Side-chain changes in a nanobody against a cyanobacterial DUF7683 protein

How does a nanobody grip a surface where acidic side chains lie beside aromatic rings and exposed backbone? Charges need partners, rings need close packing, and backbone hydrogen bonds need the right geometry. That was the problem posed by this DUF7683 domain-containing protein from Cyanophyceae. All structures and binding outcomes here were predicted by computation, and none was measured.

Target sequence: MTEPDWLARCIEYFSNETDELVGEFNLPQVELRDLQKLWNLPLDEPIVGGFEITEAQAQFFRDLASIDFDFTKYSFILDAYTTDWEATRRAGGYMGLFPPPRTLLAFPDAQRVMLEAEG

Starting nanobody: QVKLQESGGGLVQPGESLTLSCAVSVRNGTIEDMGWYRQAPGKQREMVASITDDGSTKYLDSVKGRFTVSRDNTKNTVKLQMNSLKPEDTAIYYCNAFIWARGRIYFYWGQGTQVTVSS

Predicted structure:
């Protein structure tokens, strides 16, 4: 499954004391399936729009982007943004961010495809 | 920090009406497009209605003439008036917003509100 080229992800962090946005980290390209597994979400979840990062997700992002998480001082949110607003609008916003999930066809061996794609 | 809070879902009979409301809390930024998506069990999330900051609207063909989206830019609220509800309108309804901030347009979703139209 391939996401649009104009979809980008970042981690925003907020002060626990003031609730104000302090900054953000841009992420390298990350596989959507890895995020779905990380948050234990279904294959049709596009993982856009504000996902809280806690200790359960932190190690993945330390490995991916060398981010130093201090949850005593900050709260961290995975966010998504577009690098091309006109292309996003032409594609219908959300409908264009992510191809619709394919309905599993009644194949005798559909399990093989899914097992090789999931961890 | 951006927060979207839907309200107004519930259980209704066919032919009845509901009004969904979504309040968007944003400290620094401007709200571009707002809208409503829905997801029924086993189906893709689909756009129901969208509204730009200057009031232009789009609708899913199957709800056109029955649903009306509107927004109040002074309260950062988007509403969906749903008339003549049918069992096939049963879904979780999600508010979404595109927000311009810090040179980027970010995607945000609410957590959803359940609408059930019983037979």
């Amino acid at each position: 499954m391939t996401e649009p080229d104009w979809l980008a992800r970042c981690i925003e962090y907020f002060s626990n004391e003031t609730d104000e946005l302090v900054g953000e980290f841009n992420l390298p390209q990350v596989e959507l399936r890895d995020l779905q597994k990380l948050w234990n979400l279904p294959l049709d979840e596009p993982i856009v729009g504000g996902f809280e990062i806690t200790e359960a997700q932190a190690q993945f992002f330390r490995d991916l982007a060398s981010i130093d998480f201090d949850f005593t001082k900050y709260s961290f949110i995975l966010d998504a943004y577009t690098t091309d607003w006109e292309a996003t609008r032409r594609a219908g916003g959300y409908m264009g961010l992510f191809p619709p999930p394919r309905t599993l066809l009644a194949f005798p061996d559909a399990q093989r495809v899914m097992l090789e794609a999931e961890g | 920090q951006v927060k979207l809070q839907e309200s107004g879902g519930g259980l209704v009979q066919p032919g009845e009406s509901l009004t969904l409301s979504c309040a968007v809390s944003v400290r620094n930024g401007t709200i571009e497009d707002m809208g409503w998506y829905r997801q029924a069990p086993g189906k893709q999330r689909e756009m129901v209605a969208s509204i730009t900051d200057d009031g232009s609207t789009k609708y899913l063909d199957s709800v056109k003439g029955r649903f009306t989206v509107s927004r109040d830019n002074t309260k950062n609220t988007v509403k969906l008036q749903m008339n003549s509800l049918k069992p096939e309108d049963t879904a979780i309804y999600y508010c979404n917003a595109f927000i311009w901030a810090r040179g980027r347009i970010y995607f945000y979703w609410g957590q959803g509100t359940q609408v059930t139209v019983s037979s």

Numbering is sequential along each chain, and residues are the nanobody's unless marked as the target's. Each mutant was made from, and compared with, the working design, meaning the best so far.

1. T52D with Y106H ranked worse. In CDR2, D52 formed a salt bridge with target R89, which threonine had only grazed. In CDR3, Y106 had rested on target D79 and Y81, but the smaller histidine kept only Y81. The lost packing may have outweighed the new charge pair, though neither change was tested alone.

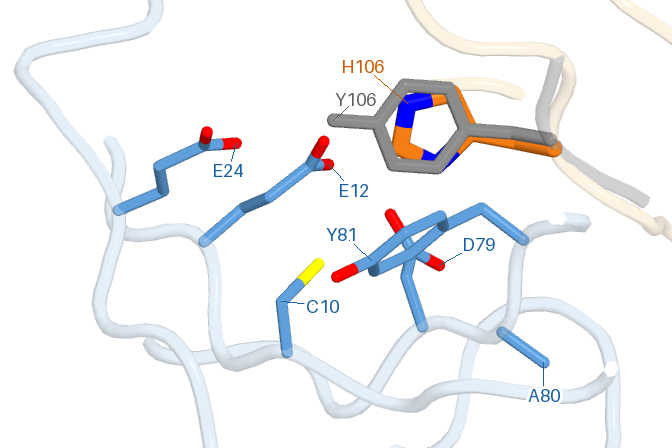
Y106H near target D79 and Y81, with the old side chain in gray, the new one in orange and target residues in blue. These views use one predicted model apiece and draw its polar contacts as dashes; the text goes by what most predictions agree on, which may be fewer bonds.

2. I105V with Y106R, both in CDR3, was predicted to be harmless but no better, so it was not kept. Valine preserved isoleucine's backbone hydrogen bond to target T82 and its packing on target T82 and W85. Arginine traded tyrosine's packing for salt bridges with target E12 and E24, apparently an even exchange.

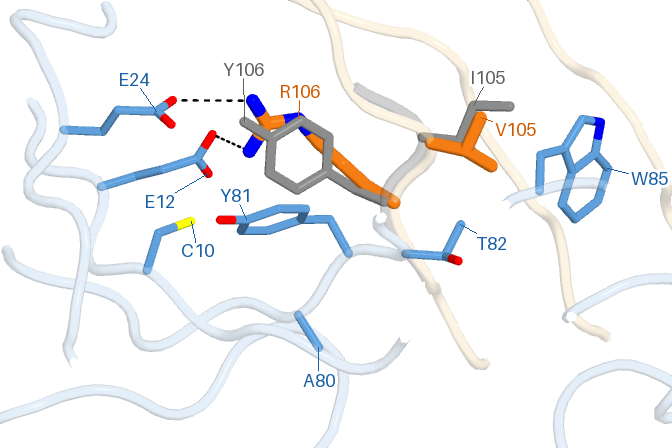
Y106R and I105V with target E12, E24, T82 and W85.

3. R104K with F107W, again in CDR3, ranked better and became the working design. Lysine kept arginine's salt bridge to target E24, hydrogen bond to target N26 and packing on target Y81. F107 had nestled among target W6, L7, V48, A80, Y81, T82 and T88. In a shifted pose, tryptophan packed on just target V48 and L97, keeping the backbone bond to target A80 but not G49. Framework R45 also reached target P46. These contacts did not clearly explain the gain.

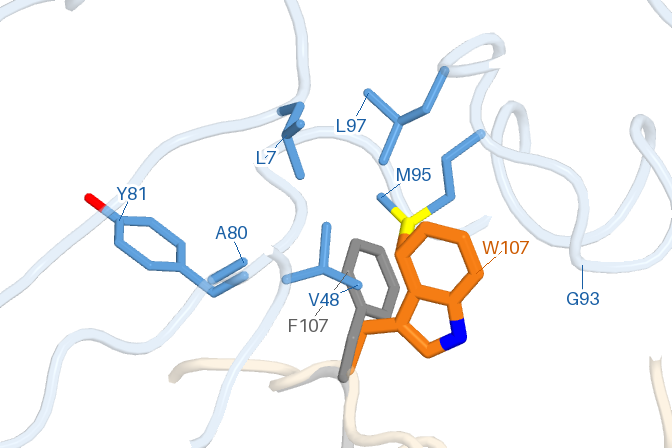
F107W with target L7, V48, A80 and L97.

4. F98Y was predicted to be very damaging. Both rings at this CDR3 position packed on target W85 and T88, but the pose moved, breaking W107's backbone bond to target A80 and R45's contact with target P46. The added hydroxyl probably fitted poorly against this part of the helix.

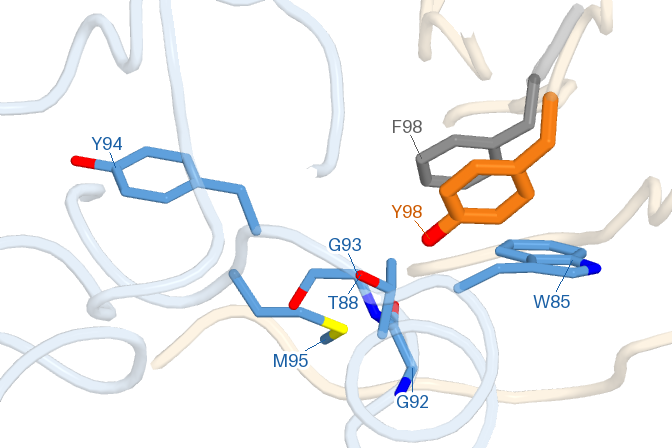
F98Y with target W85, T88 and G93.

5. I105Q with W107M ranked far worse, and no reliable pose emerged. Glutamine put a polar amide where isoleucine had covered target T82 and W85, while flexible methionine replaced the ring on target V48 and L97. Either could have loosened the hydrophobic packing.

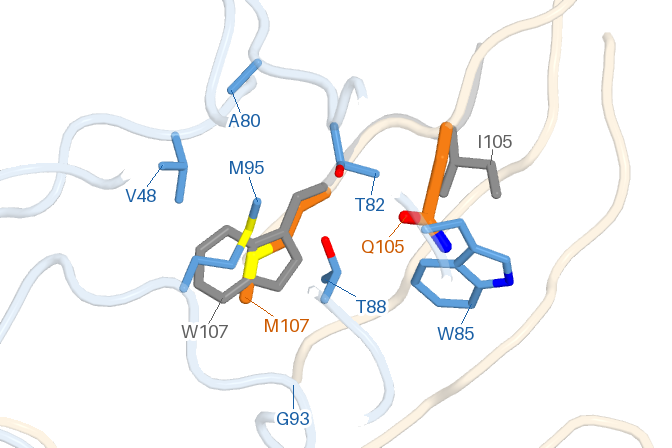
W107M and I105Q overlaid on the earlier pose, with target V48, A80, T82 and W85.

6. Y108D was expected to give a much weaker binder. This CDR3 tyrosine had packed on target G49 and D79 and hydrogen-bonded to the latter. Aspartate only brushed target G49 and G50, and the pose shifted. Losing the ring and bringing a negative charge toward target D79 were both likely costs.

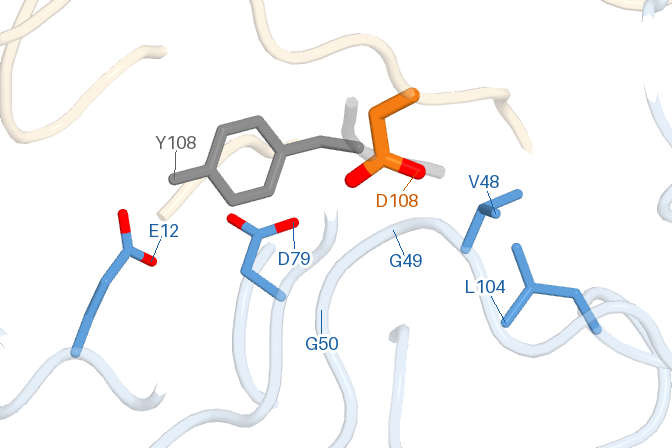
Y108D with target G49, G50 and D79.

7. W107P was predicted to be severely harmful. The pose moved, and proline kept the contact with target V48 but lost target L97 and the backbone bond to target A80. Proline has no backbone NH and little surface, so it probably suited neither strand pairing nor packing here.

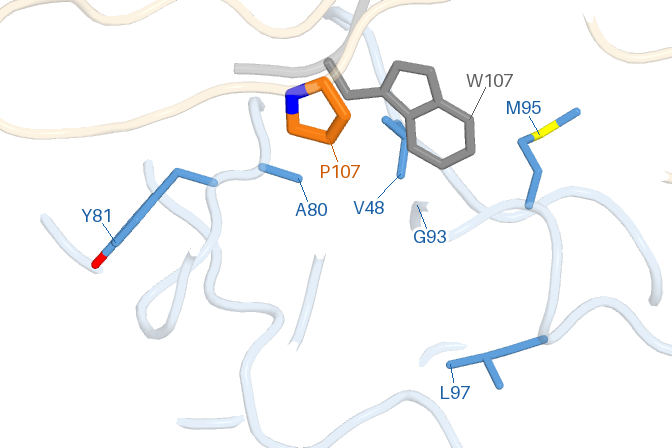
W107P with target V48, A80 and L97.

8. R102V ranked far worse, leaving no dependable pose. This CDR3 arginine had formed salt bridges with target E12 and E24 while lying against target L21. Short, neutral valine could not pair with either acid, which suggested that the patch needed positive charge.

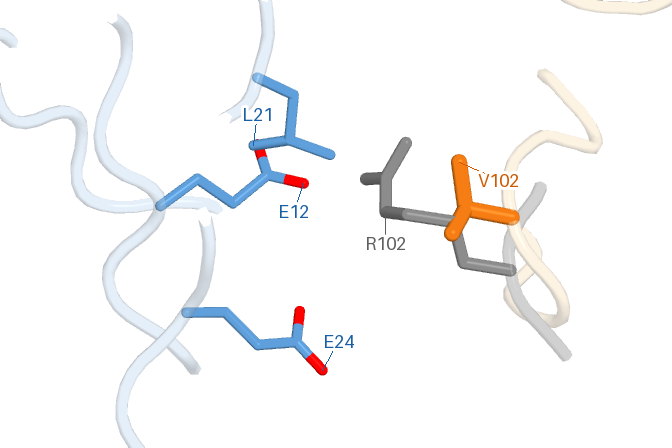
R102V with target E12, L21 and E24.

9. K58T with K104S was predicted to be highly damaging, and the complex could not be placed with confidence. K58 in CDR2 had only skimmed target R89 and R90, whereas K104 had engaged target E24, N26 and Y81. Serine's lack of charge and reach was the likelier cause, although the pair left that unproven.

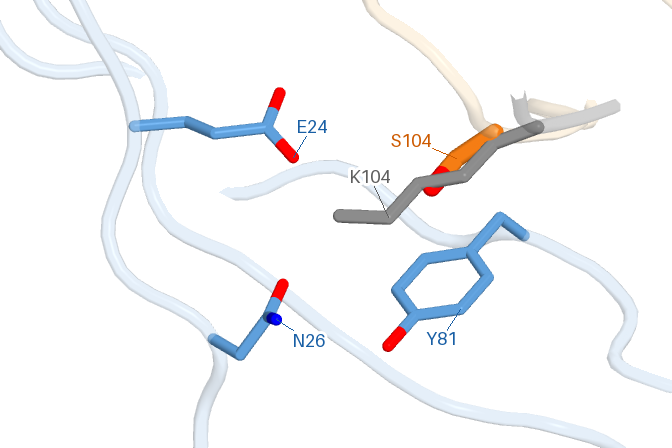
K104S overlaid on the earlier pose, with target E24, N26 and Y81.

10. T52V was predicted to be tolerated, with no gain, and was set aside. Swapping a hydroxyl for a methyl turned a glancing contact with target R89 into packing, while Y108 lost its hydrogen bond to target D79. The two effects may have been small, or may have cancelled.

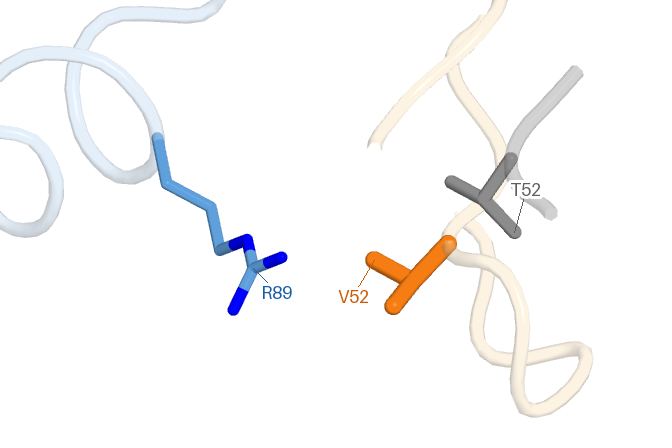
T52V beside target R89.

11. With R27L and D33W in CDR1, the mutant was expected to be a far weaker binder and had no trustworthy pose. R27 had hydrogen-bonded to the backbone of target D19, and D33 had packed on target W85 and formed a salt bridge with target R89. Both replacements removed a polar partner, and tryptophan may also have crowded the helix.

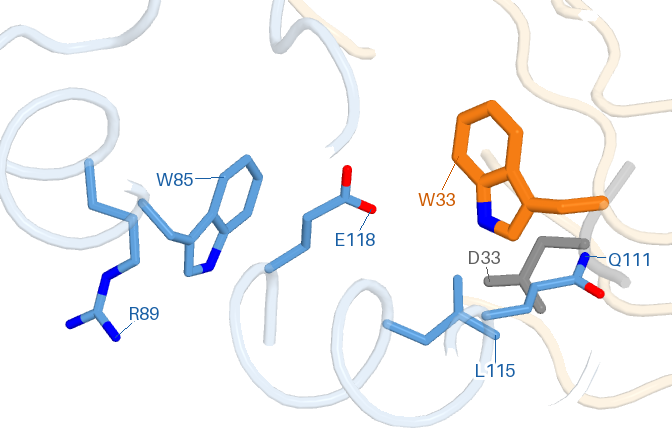
D33W with target W85, R89 and Q111.

12. A101R was predicted to be helpful and was carried forward. This CDR3 alanine had made no lasting contact, but arginine formed salt bridges with target E12 and D79. R102 gave up its bridges to target E12 and E24, while Y106 gained packing on target E12 and R27 paired with target D19. The benefit plausibly came from a better arrangement of charges across the acidic strands.

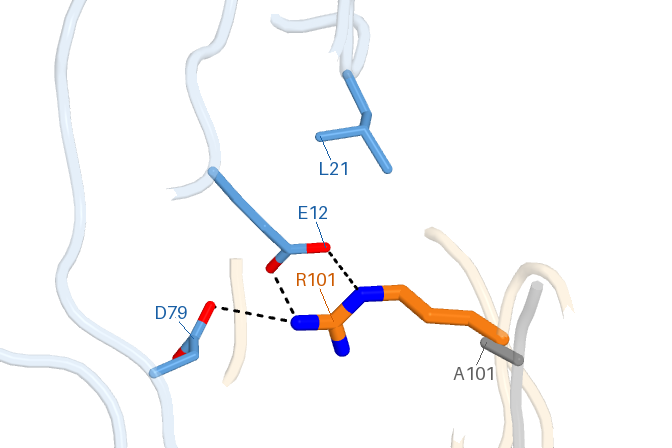
A101R with target E12, L21 and D79.

13. R101P with Y106R ranked far worse and yielded no convincing pose. Proline removed the bridges to target E12 and D79 and may have distorted the loop. Y106 had by then been packing on target C10, E12, D79 and Y81 and hydrogen-bonding to target E12 and E24. Since Y106R had been tolerated in mutant 2, proline was the stronger suspect, though the surroundings had changed.

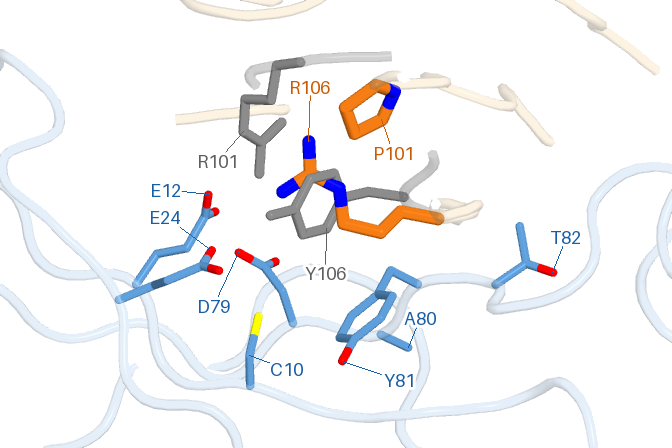
Y106R and R101P overlaid on the earlier pose, with target E12, E24, D79 and Y81.

14. K104R, a return to the starting residue, was predicted to be harmful. Arginine made the same contacts with target E24, N26 and Y81, but the pose shifted. The contacts did not explain the drop, though the bulkier guanidinium may have fitted less neatly. This hinted that lysine had contributed to the gain in mutant 3.

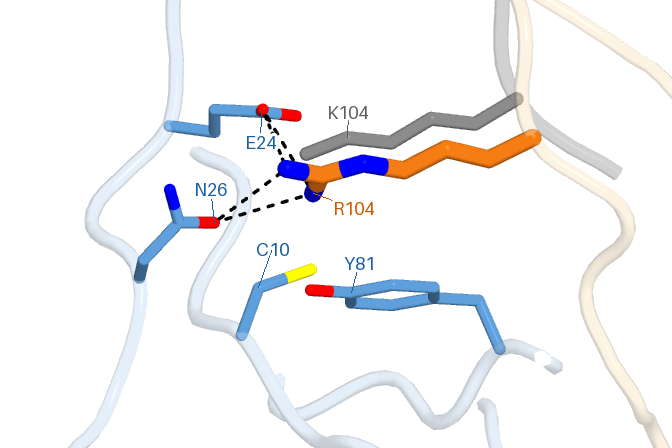
K104R with target E24, N26 and Y81.

15. Y106F with Y108M was expected to make a much weaker binder, and no reliable pose was found. Both changes removed hydroxyls that had served the acidic patch: Y106 had bonded to target E12 and E24, and Y108 to target D79. Methionine also gave up the ring lying over target G49 and G50. Their separate costs remained unknown.

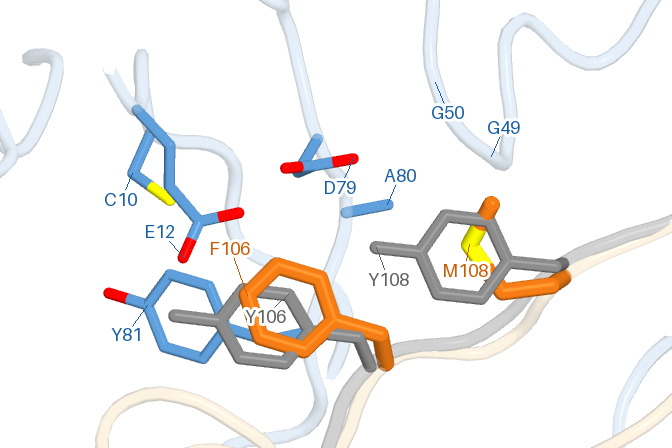
Y106F and Y108M overlaid on the earlier pose, with target E12, G49, G50 and D79.

16. F98Y with I105V ranked far worse, again without a credible pose. F98 had packed on target W85, T88 and G93, and I105 on target T82 and W85. Tyrosine was probably responsible, since it had been damaging alone and valine had been tolerated in mutant 2.

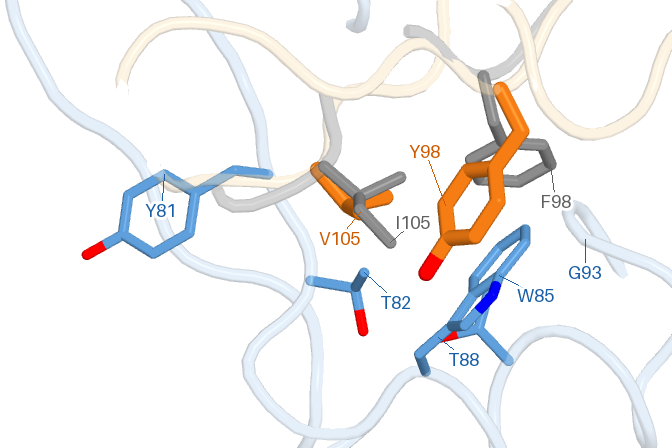
I105V and F98Y overlaid on the earlier pose, with target T82, W85, T88 and G93.

17. T52L ranked about the same and was not kept. Like threonine, leucine scarcely reached target R89. Elsewhere, R27's bridge to target D19 and framework Q44's hydrogen bond to the target backbone disappeared at no evident cost. Position 52 seemed too peripheral for extra hydrophobic bulk to matter.

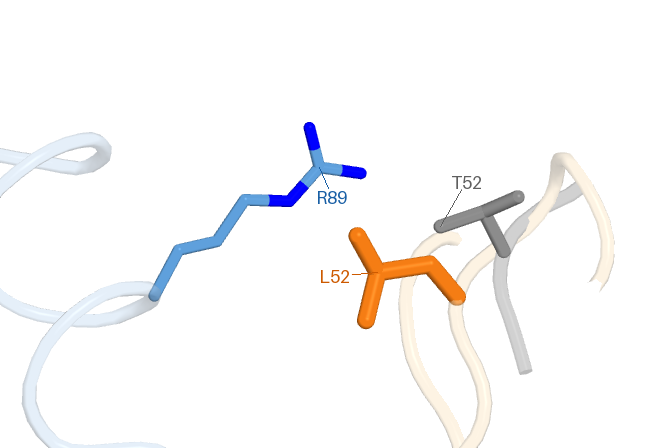
T52L beside target R89.

18. N28T with W107F was predicted to be advantageous and was kept. Both residues at CDR1 position 28 only grazed target L21. W107 had been packing on target W6, V48, G93 and Y94. In a shifted pose, phenylalanine packed on target W6, L7, V48, Y81 and Y94, keeping the backbone bond to target A80 but not G49. R102 regained its bridge to target E24, while Y106 lost its hydrogen bond there. The smaller ring may have seated better, but neither change was isolated.

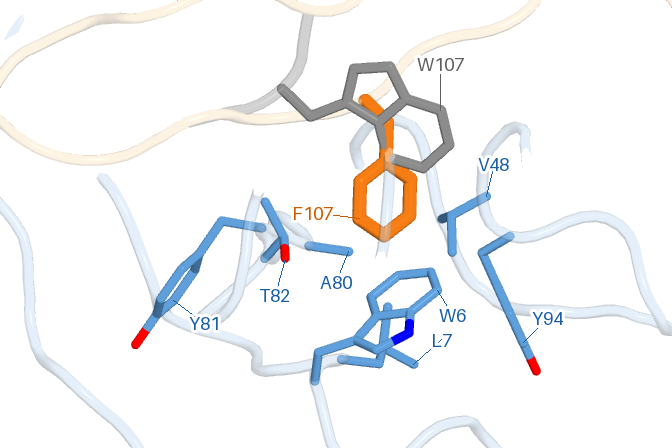
W107F with target W6, L7, V48, A80, Y81 and Y94.

Mutant 18 was the best design overall, differing from the start by N28T, A101R and K104 in place of arginine. It ranked far better than the start, with moderate confidence in its predicted interface.

Final nanobody: QVKLQESGGGLVQPGESLTLSCAVSVRTGTIEDMGWYRQAPGKQREMVASITDDGSTKYLDSVKGRFTVSRDNTKNTVKLQMNSLKPEDTAIYYCNAFIWRRGKIYFYWGQGTQVTVSS

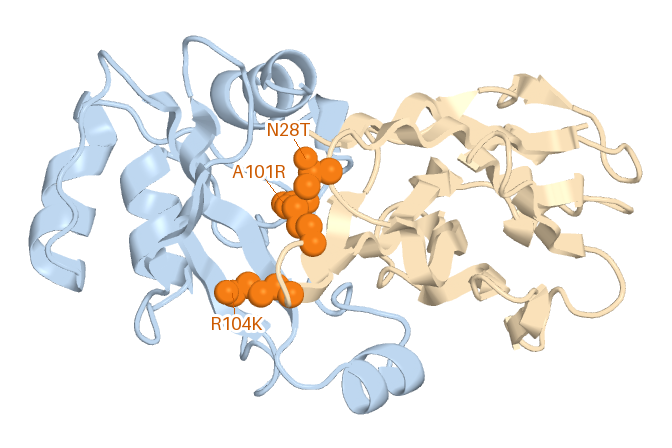
The final complex, with the target in pale blue, the nanobody in pale orange and side chains that differ from the start as orange spheres.

For this target, the predictions favored an interface carried mainly by CDR3. Its acidic E12, E24 and D79 were best met by arginines at 101 and 102 and lysine at 104, alongside tyrosines at 106 and 108, although arginine at 106 was tolerated once. The hydrophobic side favored phenylalanine at 98 and a branched aliphatic residue at 105 against target W85, plus an aromatic ring at 107 near target V48. Backbone bonds from 105 and 107 to target T82 and A80 accompanied that packing. D33 paired with target R89 but was never tested alone, and position 52 accepted valine or leucine without benefit.

The predictions argued against a hydroxyl on the ring at 98, proline at 107, aspartate at 108, and stripping positive charge from the residues facing the acidic strands.